Scientist: The target is glutathione S-transferase TCHQD from Arabidopsis thaliana: MQLYHHPYSIDSQRVRLALEEKGIDYTSYHVNPITGKHMDPSFFRMNPNAKLPVFRNGSHIILDTIEIIEYLERIAEVSSGIEDATFNREVVEWMRKIREWESKLFTLAHIPDNRRLYVSKFLRMVVIARMAESPDLASAYHRKLREAYDTEDKLKDPGALRRSKDHLLRLLDEVETKLEGTTYLAGNEFSMADVMLIPVLARLSLLDLEEEYISSRKNLAEYWALVRRRPSYKKVIGRYFNGWRKYATLVKTWMFVRVRSLLRKY

The starting antibody Fv, with its heavy chain (HC) and light chain (LC) each numbered sequentially, is: VH: EVQLVESGGGVVQPGRSLRLSCSASGFTFSSYWMSWVRQAPGKGLEWVAYISSSGSYTYYPDSVKGRFTISRDNSKNTLFLQMDSLRPEDTGVYFCARDSGSYYDAFDIWGQGTPVTVSS VL: DIQMTQSPSSLSASVGDRVTITCRASQDIDNYLTWYQQTPGKAPKLLIYDASYLQSGVPSRFSGSGSGTDYTFTISSLQPEDIATYYCQQYYDYPLTFGQGTKLQIT

Predicted structure:
């Protein structure tokens, strides 16, 4: 089993948490989307939406996070012969509810404009270069270029940003209420609902927003402390939120983008 | 001054019970996860239990699970360890420890310990 | 359970010496490791967390390094007040476990 992902991608974290909690072995391939490597023709042919993560088991390729988790549930059930009672209707309903929150727009709104625009320009230049290099994929690359401009337009719309924030607040309030009665989101046992939620909380932590969104909610704050003590969290997320490793990743990524821009070698 | 003071240790026969207390001062007790850690005579340290800041979450290693109960009273800034069905191997000094909060399960403040001896 | 093995079990050194203590985990603990100092008759004191970060108020002669399963604690220039037993502790997974300790003495 192979996973193409990036350690700071929310959906990548969701799939990796699921794999670690289930004890499933996999081969990890890091693809950094800020460097544009997810747009390389070989990767793009396998994944024309250029989104992470990409899960592969033999000839079977799965791109949707919830479909990947459902597939992992089936594999775990077949190999053990035991149906996992913690993967039920309530869990699936939570997974879909949590996925509906648009994390990309929220994240980009909290990045300084000068840094965001510089990376956005770099990535658009990468796409243009790939269109020239691979005429057979030009239509798909053009679609990705259009999506990049559409995202920039949404960032200029205060109504879209407010709706994303209001959605998150409603989601976290609902989670806060649920955690009054249970240890974890869908009951007293850890489930795939928690796997979907934890990376949202980790993103808020990465953006220095814990005080506003997490600490203000007593049950959620204690839940956040509880789930960070799990080995799956430590391996998938905690390892990469360590200041030294995070700083090294940032420096390496920024140097790559700066050098390629200066050399005009996209 | 941040301080933890344990009490309630003593000498008891196997099969009996003891209740340890830990009084906290100098910090907001209700904001911190707490643990008990023990040390057998001339031996190393062994983690015994944790309790979350509200008391909602507790956890025990297999060596004491089902026999020991950690609890807290945040209104009195007090941590407790109820030790039932005591065995000679439970003998040692029992420390109250504060979880650092930021690095979870790293203990930045310790009490002086209270001795417990389980012998016939 | 994650077993933590310290080396050496005891150590004698002179004032001013560089002292090195190692701690090996039975599995990768991803820098989720603390070092404690316990002077005789006293409670342990946190020196180093996350394998390499110095706790506030701890002298700069103390340091930690390592990754994966192998971790090192170093005193760059031994002082008389450093006579103690030193423990590593992993906090990657429960149960939390400590090394057996390294007793440091001055010759």
């Amino acid at each position: 089993m192979q996973l193409y992902h990036h350690p700071y991608s929310i959906d990548s974290q969701r799939v990796r948490l699921a794999l670690e909690e289930k004890g499933i072995d996999y081969t990890s391939y890091h693809v950094n989307p800020i460097t544009g490597k997810h747009m390389d023709p070989s990767f793009f042919r396998m994944n024309p939406n250029a989104k992470l993560p990409v899960f592969r088991n033999g000839s079977h390729i799965i791109l949707d996070t919830i479909e990947i988790i459902e597939y992992l549930e089936r594999i775990a059930e077949v190999s053990s012969g035991i149906e996992d009672a913690t993967f039920n209707r309530e869990v699936v309903e939570w997974m879909r509810k949590i996925r509906e929150w648009e994390s990309k727009l929220f994240t980009l709104a909290h990045i300084p404009d000068n840094r965001r625009l510089y990376v956005s320009k770099f990535l658009r230049m990468v796409v243009i270069a790939r269109m020239a290099e691979s005429p057979d994929l030009a239509s798909a690359y053009h679609r990705k270029l259009r999506e990049a401009y559409d995202t920039e337009d949404k960032l200029k719309d205060p109504g879209a940003l407010r709706r994303s924030k209001d959605h998150l607040l409603r989601l976290l309030d609902e989670v806060e209420t649920k955690l009054e009665g249970t240890t974890y989101l869908a009951g007293n046992e850890f489930s795939m609902a928690d796997v979907m939620l934890i990376p949202v909380l980790a993103r808020l932590s990465l953006l220095d927003l814990e005080e506003e969104y997490i600490s203000s909610r007593k049950n959620l704050a204690e839940y956040w402390a509880l789930v960070r003590r799990r080995p799956s969290y430590k391996k998938v997320i905690g390892r990469y939120f360590n200041g030294w490793r995070k700083y090294a990743t940032l420096v390496k990524t920024w140097m790559f983008v700066r050098v390629r821009s200066l050399l005009r070698k996209y | 001054e941040v301080q933890l003071v344990e009490s309630g240790g003593g000498v008891v026969q196997p099969g009996r019970s003891l209740r340890l207390s830990c009084s906290a001062s100098g910090f907001t007790f209700s904001s911190y996860w707490m643990s008990w850690v023990r040390q057998a005579p001339g031996k190393g340290l062994e983690w015994v239990a944790y309790i979350s800041s509200s008391g909602s979450y507790t956890y025990y290693p297999d060596s004491v699970k089902g026999r020991f109960t950690i609890s807290r009273d945040n209104s009195k800034n007090t941590l407790f360890l109820q030790m039932d069905s005591l065995r000679p191997e439970d003998t040692g000094v029992y420390f109250c420890a504060r979880d650092s909060g930021s690095y979870y399960d790293a203990f930045d403040i310790w009490g002086q310990g209270t001795p417990v001896t389980v012998s016939s | 359970d994650i077993q933590m093995t310290q080396s050496p079990s005891s150590l004698s050194a002179s004032v001013g010496d560089r002292v090195t203590i190692t701690c090996r985990a039975s599995q990768d603990i991803d820098n989720y490791l603390t070092w404690y100092q316990q002077t005789p008759g006293k409670a342990p004191k946190l020196l180093i967390y996350d394998a390499s970060y110095l706790q506030s108020g701890v002298p700069s002669r103390f340091s930690g390094s390592g990754s994966g399963t192998d971790y090192t604690f170093t005193i760059s220039s031994l002082q008389p007040e450093d006579i103690a037993t030193y423990y590593c502790q992993q906090y990657y997974d429960y149960p939390l476990t400590f090394g057996q300790g390294t007793k440091l003495q001055i010759t």

All structures and binding effects here are computed predictions, not measurements.

The first mutant is HC S54D/S100E. HC Ser54 hydrogen-bonds to target Glu222 through its side chain and backbone, while HC Ser100 has no stable contact. What happens?

Colleague: It is predicted to bind far more weakly. HC Asp54 lies against target Lys218 and Glu222, and HC Ser53 loses its backbone hydrogen bond to Glu222. Putting a negative charge beside that glutamate, in place of a hydrogen-bond donor, probably repels it.

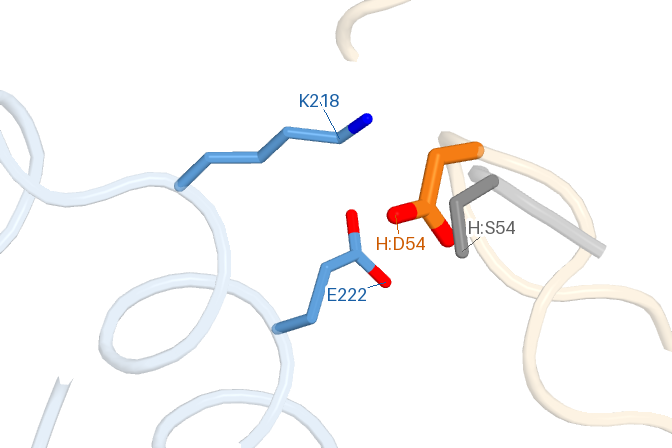
HC S54D is shown with target Lys218 and Glu222, the old side chain in gray, the new in orange and target residues in blue. The close-ups each come from a single predicted structure, whose polar contacts are dashed; the text goes by what most predictions agree on, which may be fewer bonds.

Scientist: What about HC S100E alone, where the serine makes no lasting contact?

Colleague: Predicted binding is about the same, so the starting design remains the template. HC Glu100 also stays off the target, though nearby loop contacts rearrange. This points to HC S54D as the cause of the previous loss.

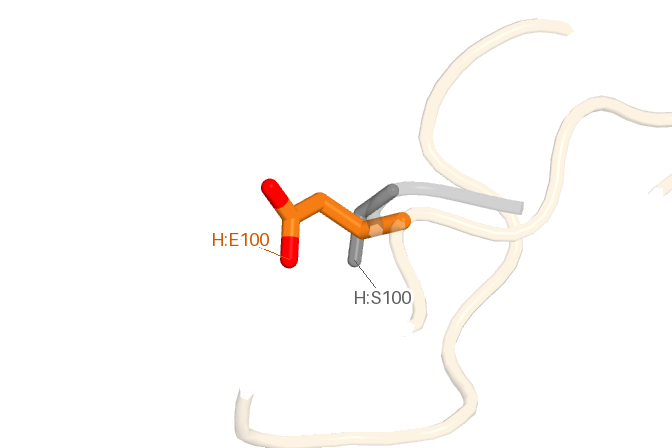
HC S100E is shown, with no target residue close enough to draw.

Scientist: Next is HC W33K with LC Y92I. HC Trp33 rests on target Ala225, Leu226 and Arg229, while LC Tyr92 packs against and hydrogen-bonds to target Pro231 and Lys234.

Colleague: That is a large predicted loss. The antibody cannot be placed reliably, so its new contacts are unknown. Both changes remove aromatic surface, and the lysine may bring positive charge near target Arg229, but their effects cannot be separated.

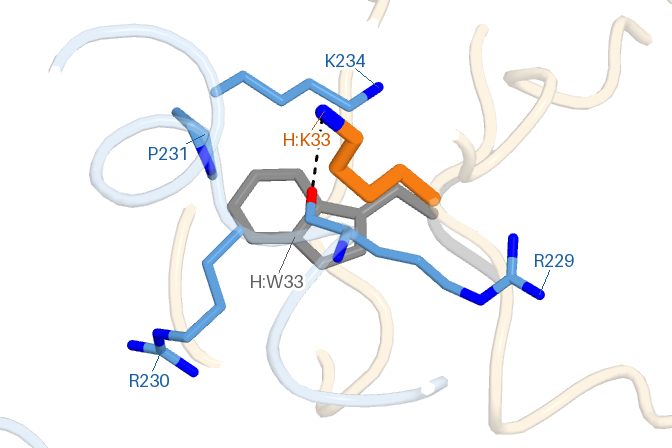
HC W33K is shown near target Arg229, Arg230, Pro231 and Lys234, with the old binder overlaid on the new pose.

Scientist: How does HC S35H/S100E fare? Neither serine steadily touches the target.

Colleague: It is predicted to bind slightly more tightly and becomes the template. HC His35 grazes target Arg229, HC Glu100 makes no steady contact, and LC Tyr94 loses its hydrogen bond to that arginine. Since HC S100E alone is neutral, the histidine probably contributes, perhaps by filling space beside the arginine.

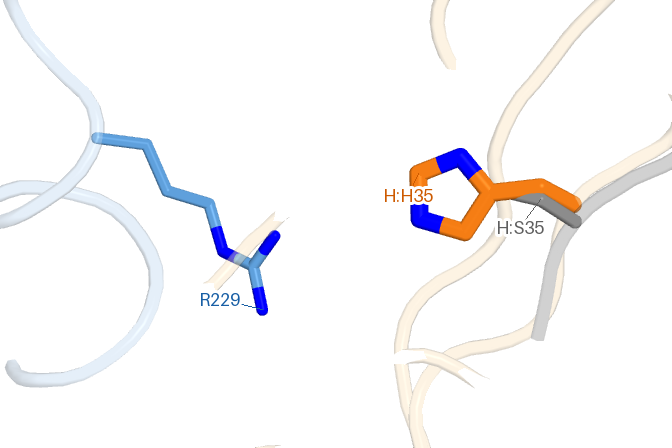
HC S35H is shown with target Arg229.

Scientist: And HC S30D/H35N? HC Ser30 has no stable contact, and HC His35 just brushes target Arg229.

Colleague: There is essentially no predicted difference, and the template stays. Neither new residue engages the target. HC Ser102 and Tyr103 gain hydrogen bonds, while HC Tyr104 loses packing and LC Asp30 loses its salt bridge to target Arg245. These shifts may cancel.

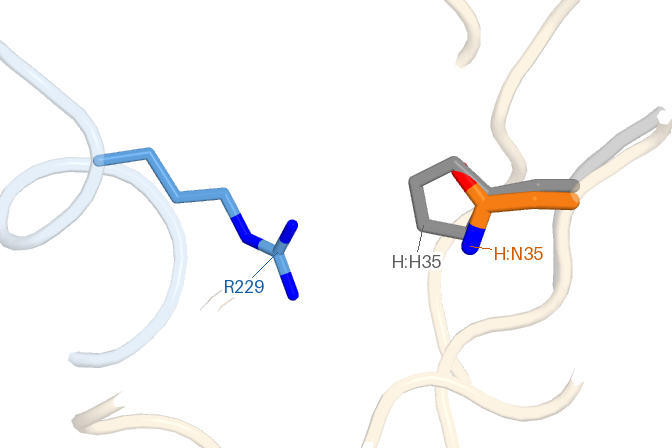
HC H35N is shown with target Arg229.

Scientist: HC H35N/P61A replaces the same histidine, along with a framework proline that has no steady target contact. What follows?

Colleague: Predicted binding holds level, so neither change is kept. Both new residues stay off the target. HC Asp105 gains a salt bridge to target Lys234, possibly offsetting the packing that HC Tyr104 loses against target Arg228 and Arg229.

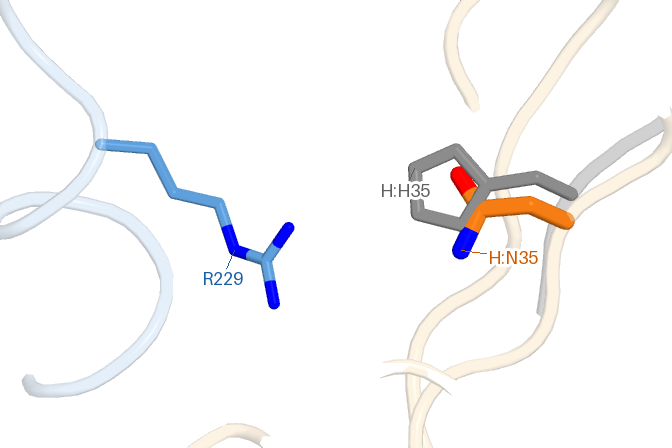
HC H35N in this mutant appears beside target Arg229.

Scientist: What does HC S56N do? The serine only skims target Glu222.

Colleague: It leaves predicted binding about the same and is not carried forward. The asparagine skims that glutamate too, which suggests a peripheral position with room for another small polar residue.

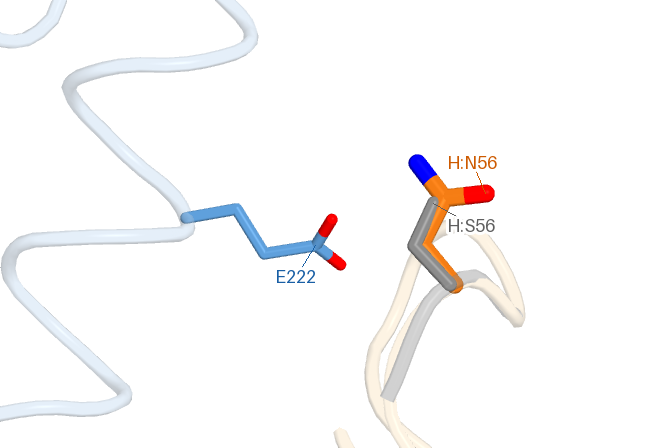
HC S56N is shown with target Glu222.

Scientist: Next is HC D99E with LC T34N. HC Asp99 forms a salt bridge with target Arg229, and LC Thr34 has no lasting contact.

Colleague: This mutant is predicted to bind more tightly, and both changes enter the template. HC Glu99 keeps the salt bridge, while LC Asn34 stays off the target. HC Tyr50 now packs against target Arg229, and HC Tyr103 hydrogen-bonds to target Ser205 and Glu210, although HC Ser52 and Tyr104 lose some packing. Glutamate's extra methylene may hold the arginine in a way that suits the surrounding loops, but the LC change could also contribute.

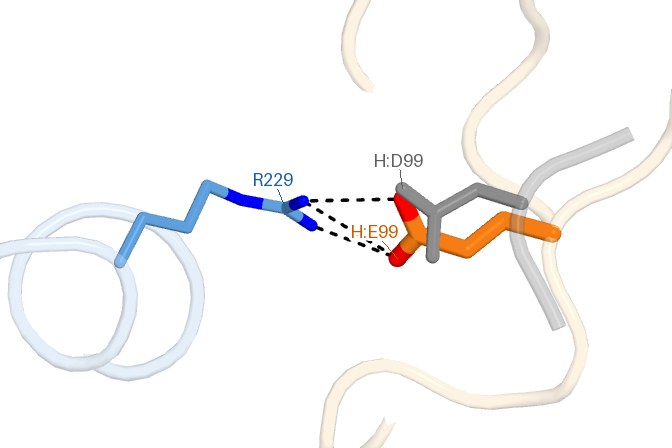
HC D99E is shown with target Arg229.

Scientist: What about HC H35N/P61A/E99D? In this template HC His35 and Pro61 have no steady contact, and HC Glu99 pairs with target Arg229.

Colleague: The result is a predicted loss, so the template stands. HC Asp99 still makes the salt bridge, but the new HC Tyr50 and Tyr103 contacts disappear, while HC Ser52 and Asp105 gain others. Because HC H35N/P61A is neutral on the earlier template, the shorter acid is the likely cause. Reach seems to matter as well as charge.

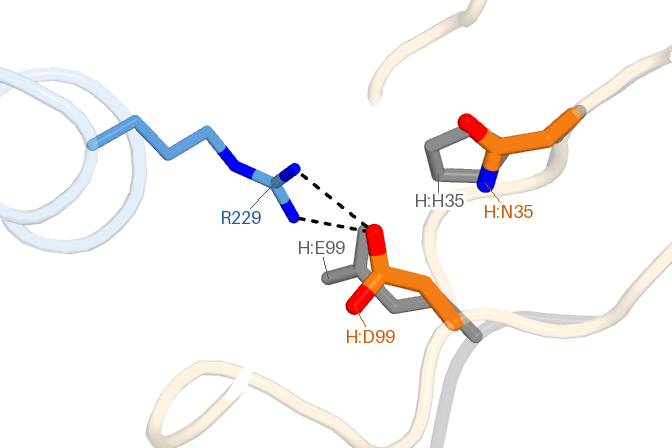
HC E99D and H35N are shown with target Arg229.

Scientist: Then comes HC H35N/S56T/P61A/G101N. Of the old residues, only HC Ser56 touches the target, lightly, at Glu222.

Colleague: That gives a slight predicted gain and becomes the template. HC Thr56 still only brushes the glutamate, and the other new residues make no stable contact. Elsewhere, HC Trp33 gains packing against target Glu222, and HC Tyr57 against target Tyr223. The loops may settle a little differently, but no single change can take the credit.

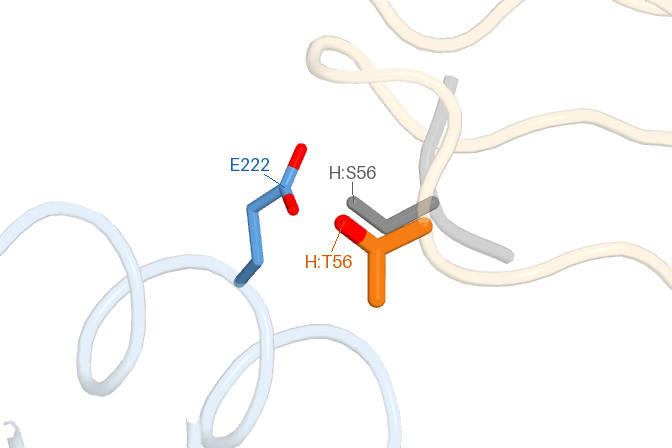
HC S56T is shown with target Glu222.

Scientist: How about HC N101S/S102G? HC Asn101 has no steady contact. HC Ser102 rests on target Ala225 and hydrogen-bonds to target Arg228 through both side chain and backbone.

Colleague: It is probably a predicted loss, and the template is unchanged. HC Gly102 retains only the backbone bond, and HC Ser101 stays off the target. Losing the hydroxyl and loosening the loop may outweigh new contacts from HC Tyr103 to target Trp224 and LC Tyr53 to target Trp244, though neither change is isolated.

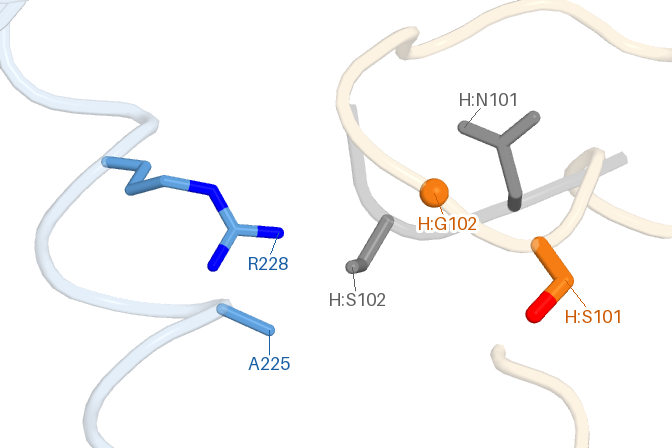
HC S102G and N101S are shown with target Ala225 and Arg228.

Scientist: HC S54R replaces a serine that hydrogen-bonds to target Glu222. What is the effect?

Colleague: Predicted binding hardly moves, so the serine stays. HC Arg54 keeps the backbone bond to target Glu222, packs against it and target Lys218, and hydrogen-bonds to target Asn219. HC Thr56 also gains a bond to the glutamate. These may simply make up for the lost hydroxyl. Alongside the aspartate result, this suggests that the site tolerates bulk but not negative charge.

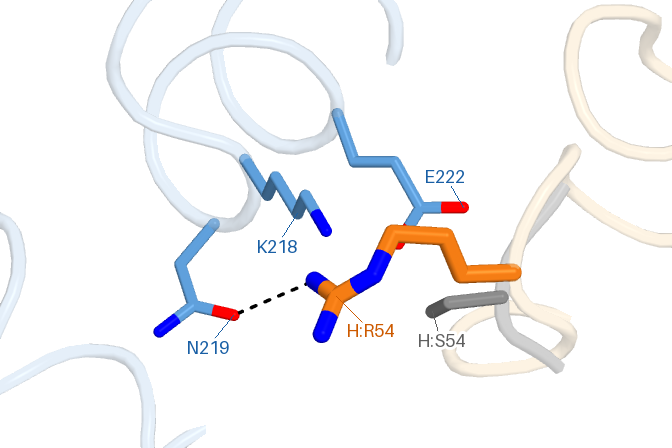
HC S54R is shown with target Lys218, Asn219 and Glu222.

Scientist: And HC N101G/I109V, where neither old residue steadily contacts the target?

Colleague: It is predicted to bind more weakly, with some doubt, and is not kept. Neither new residue engages the target. HC Ser102 loses its side-chain bond to target Arg228 and HC Tyr57 leaves target Tyr223, while LC Asp50 gains a bond to target Asn242. An indirect effect on loop shape is plausible, from either change.

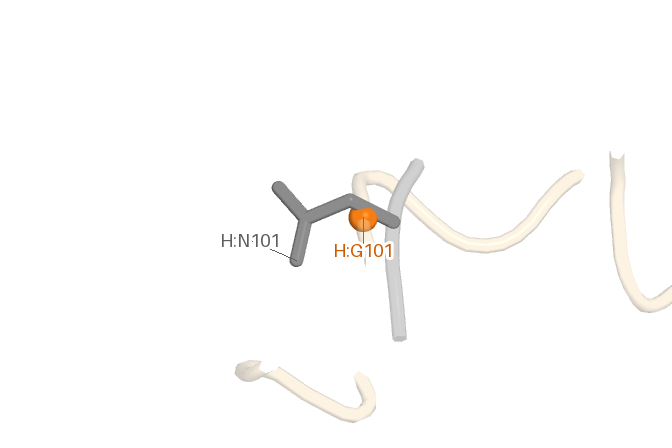
HC N101G is shown, with no target residue near enough to draw.

Scientist: What happens with HC E100P/N101G? Both old residues lack stable target contacts.

Colleague: Binding is predicted to stay much the same, and the template stays too. The new residues remain off the target, while HC Asp105 adds packing against target Arg229. Glycine at HC 101 is therefore not always costly, though the rigid proline might be compensating for its flexibility.

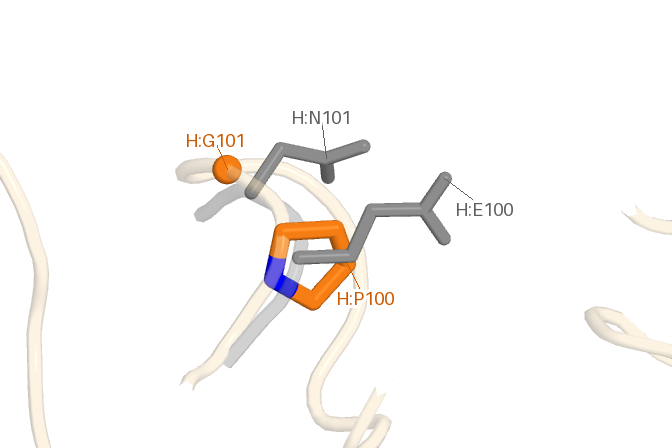
HC E100P and N101G are shown, with no target residue in drawing range.

Scientist: And HC N101D, at that same non-contacting asparagine?

Colleague: No real difference is predicted, so the asparagine remains. The aspartate has no steady target contact either, which probably explains why its charge is tolerated.

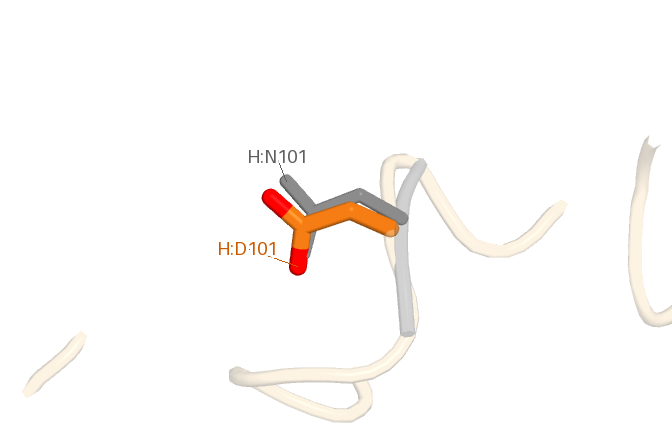
HC N101D is shown, with no target residue close enough to include.

Scientist: Which design is best overall?

Colleague: The current template, which carries HC S35N/S56T/P61A/D99E/S100E/G101N and LC T34N. It is predicted to bind far more tightly than the start, with a confidently modelled interface: VH: EVQLVESGGGVVQPGRSLRLSCSASGFTFSSYWMNWVRQAPGKGLEWVAYISSSGTYTYYADSVKGRFTISRDNSKNTLFLQMDSLRPEDTGVYFCAREENSYYDAFDIWGQGTPVTVSS VL: DIQMTQSPSSLSASVGDRVTITCRASQDIDNYLNWYQQTPGKAPKLLIYDASYLQSGVPSRFSGSGSGTDYTFTISSLQPEDIATYYCQQYYDYPLTFGQGTKLQIT

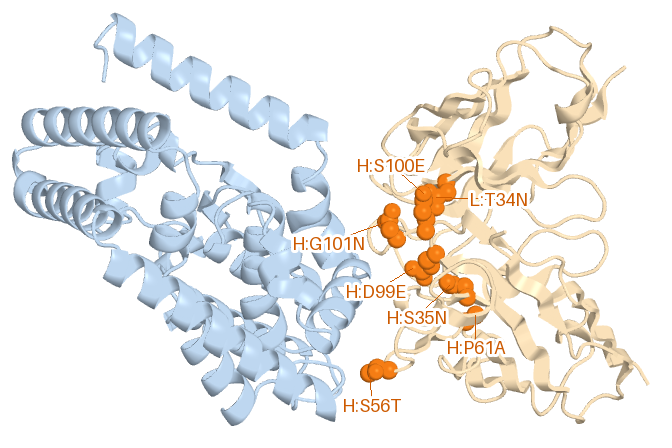
The final complex shows the target in pale blue and the binder in pale orange, with side chains that differ from the start as orange spheres.

Scientist: What does this target want from a binder?

Colleague: The predictions favor acids and aromatics around target Arg229: salt bridges from HC Glu99 and Asp105, and packing from HC Trp33, HC Tyr50 and LC Tyr94. At HC 99, glutamate appears preferable to aspartate. Target Glu222 suits hydrogen-bond donors, supplied by HC Ser52, Ser53 and Ser54, with HC Tyr57 packed alongside.

HC Ser102 offers a hydroxyl to target Arg228, and HC Tyr103 hydrogen-bonds to target Ser205, Glu210 and Trp224. LC Tyr32, Tyr91 and Tyr92 gather around target Lys234, and LC Asp30 pairs with target Arg239 and Arg245, although many of these roles rest on modelled contacts alone.

The predictions argue against an acid at HC 54, against replacing HC Trp33 and LC Tyr92 together and, less firmly, against trimming HC Ser102 to glycine. HC 56, 100 and 101 leave more room for variation.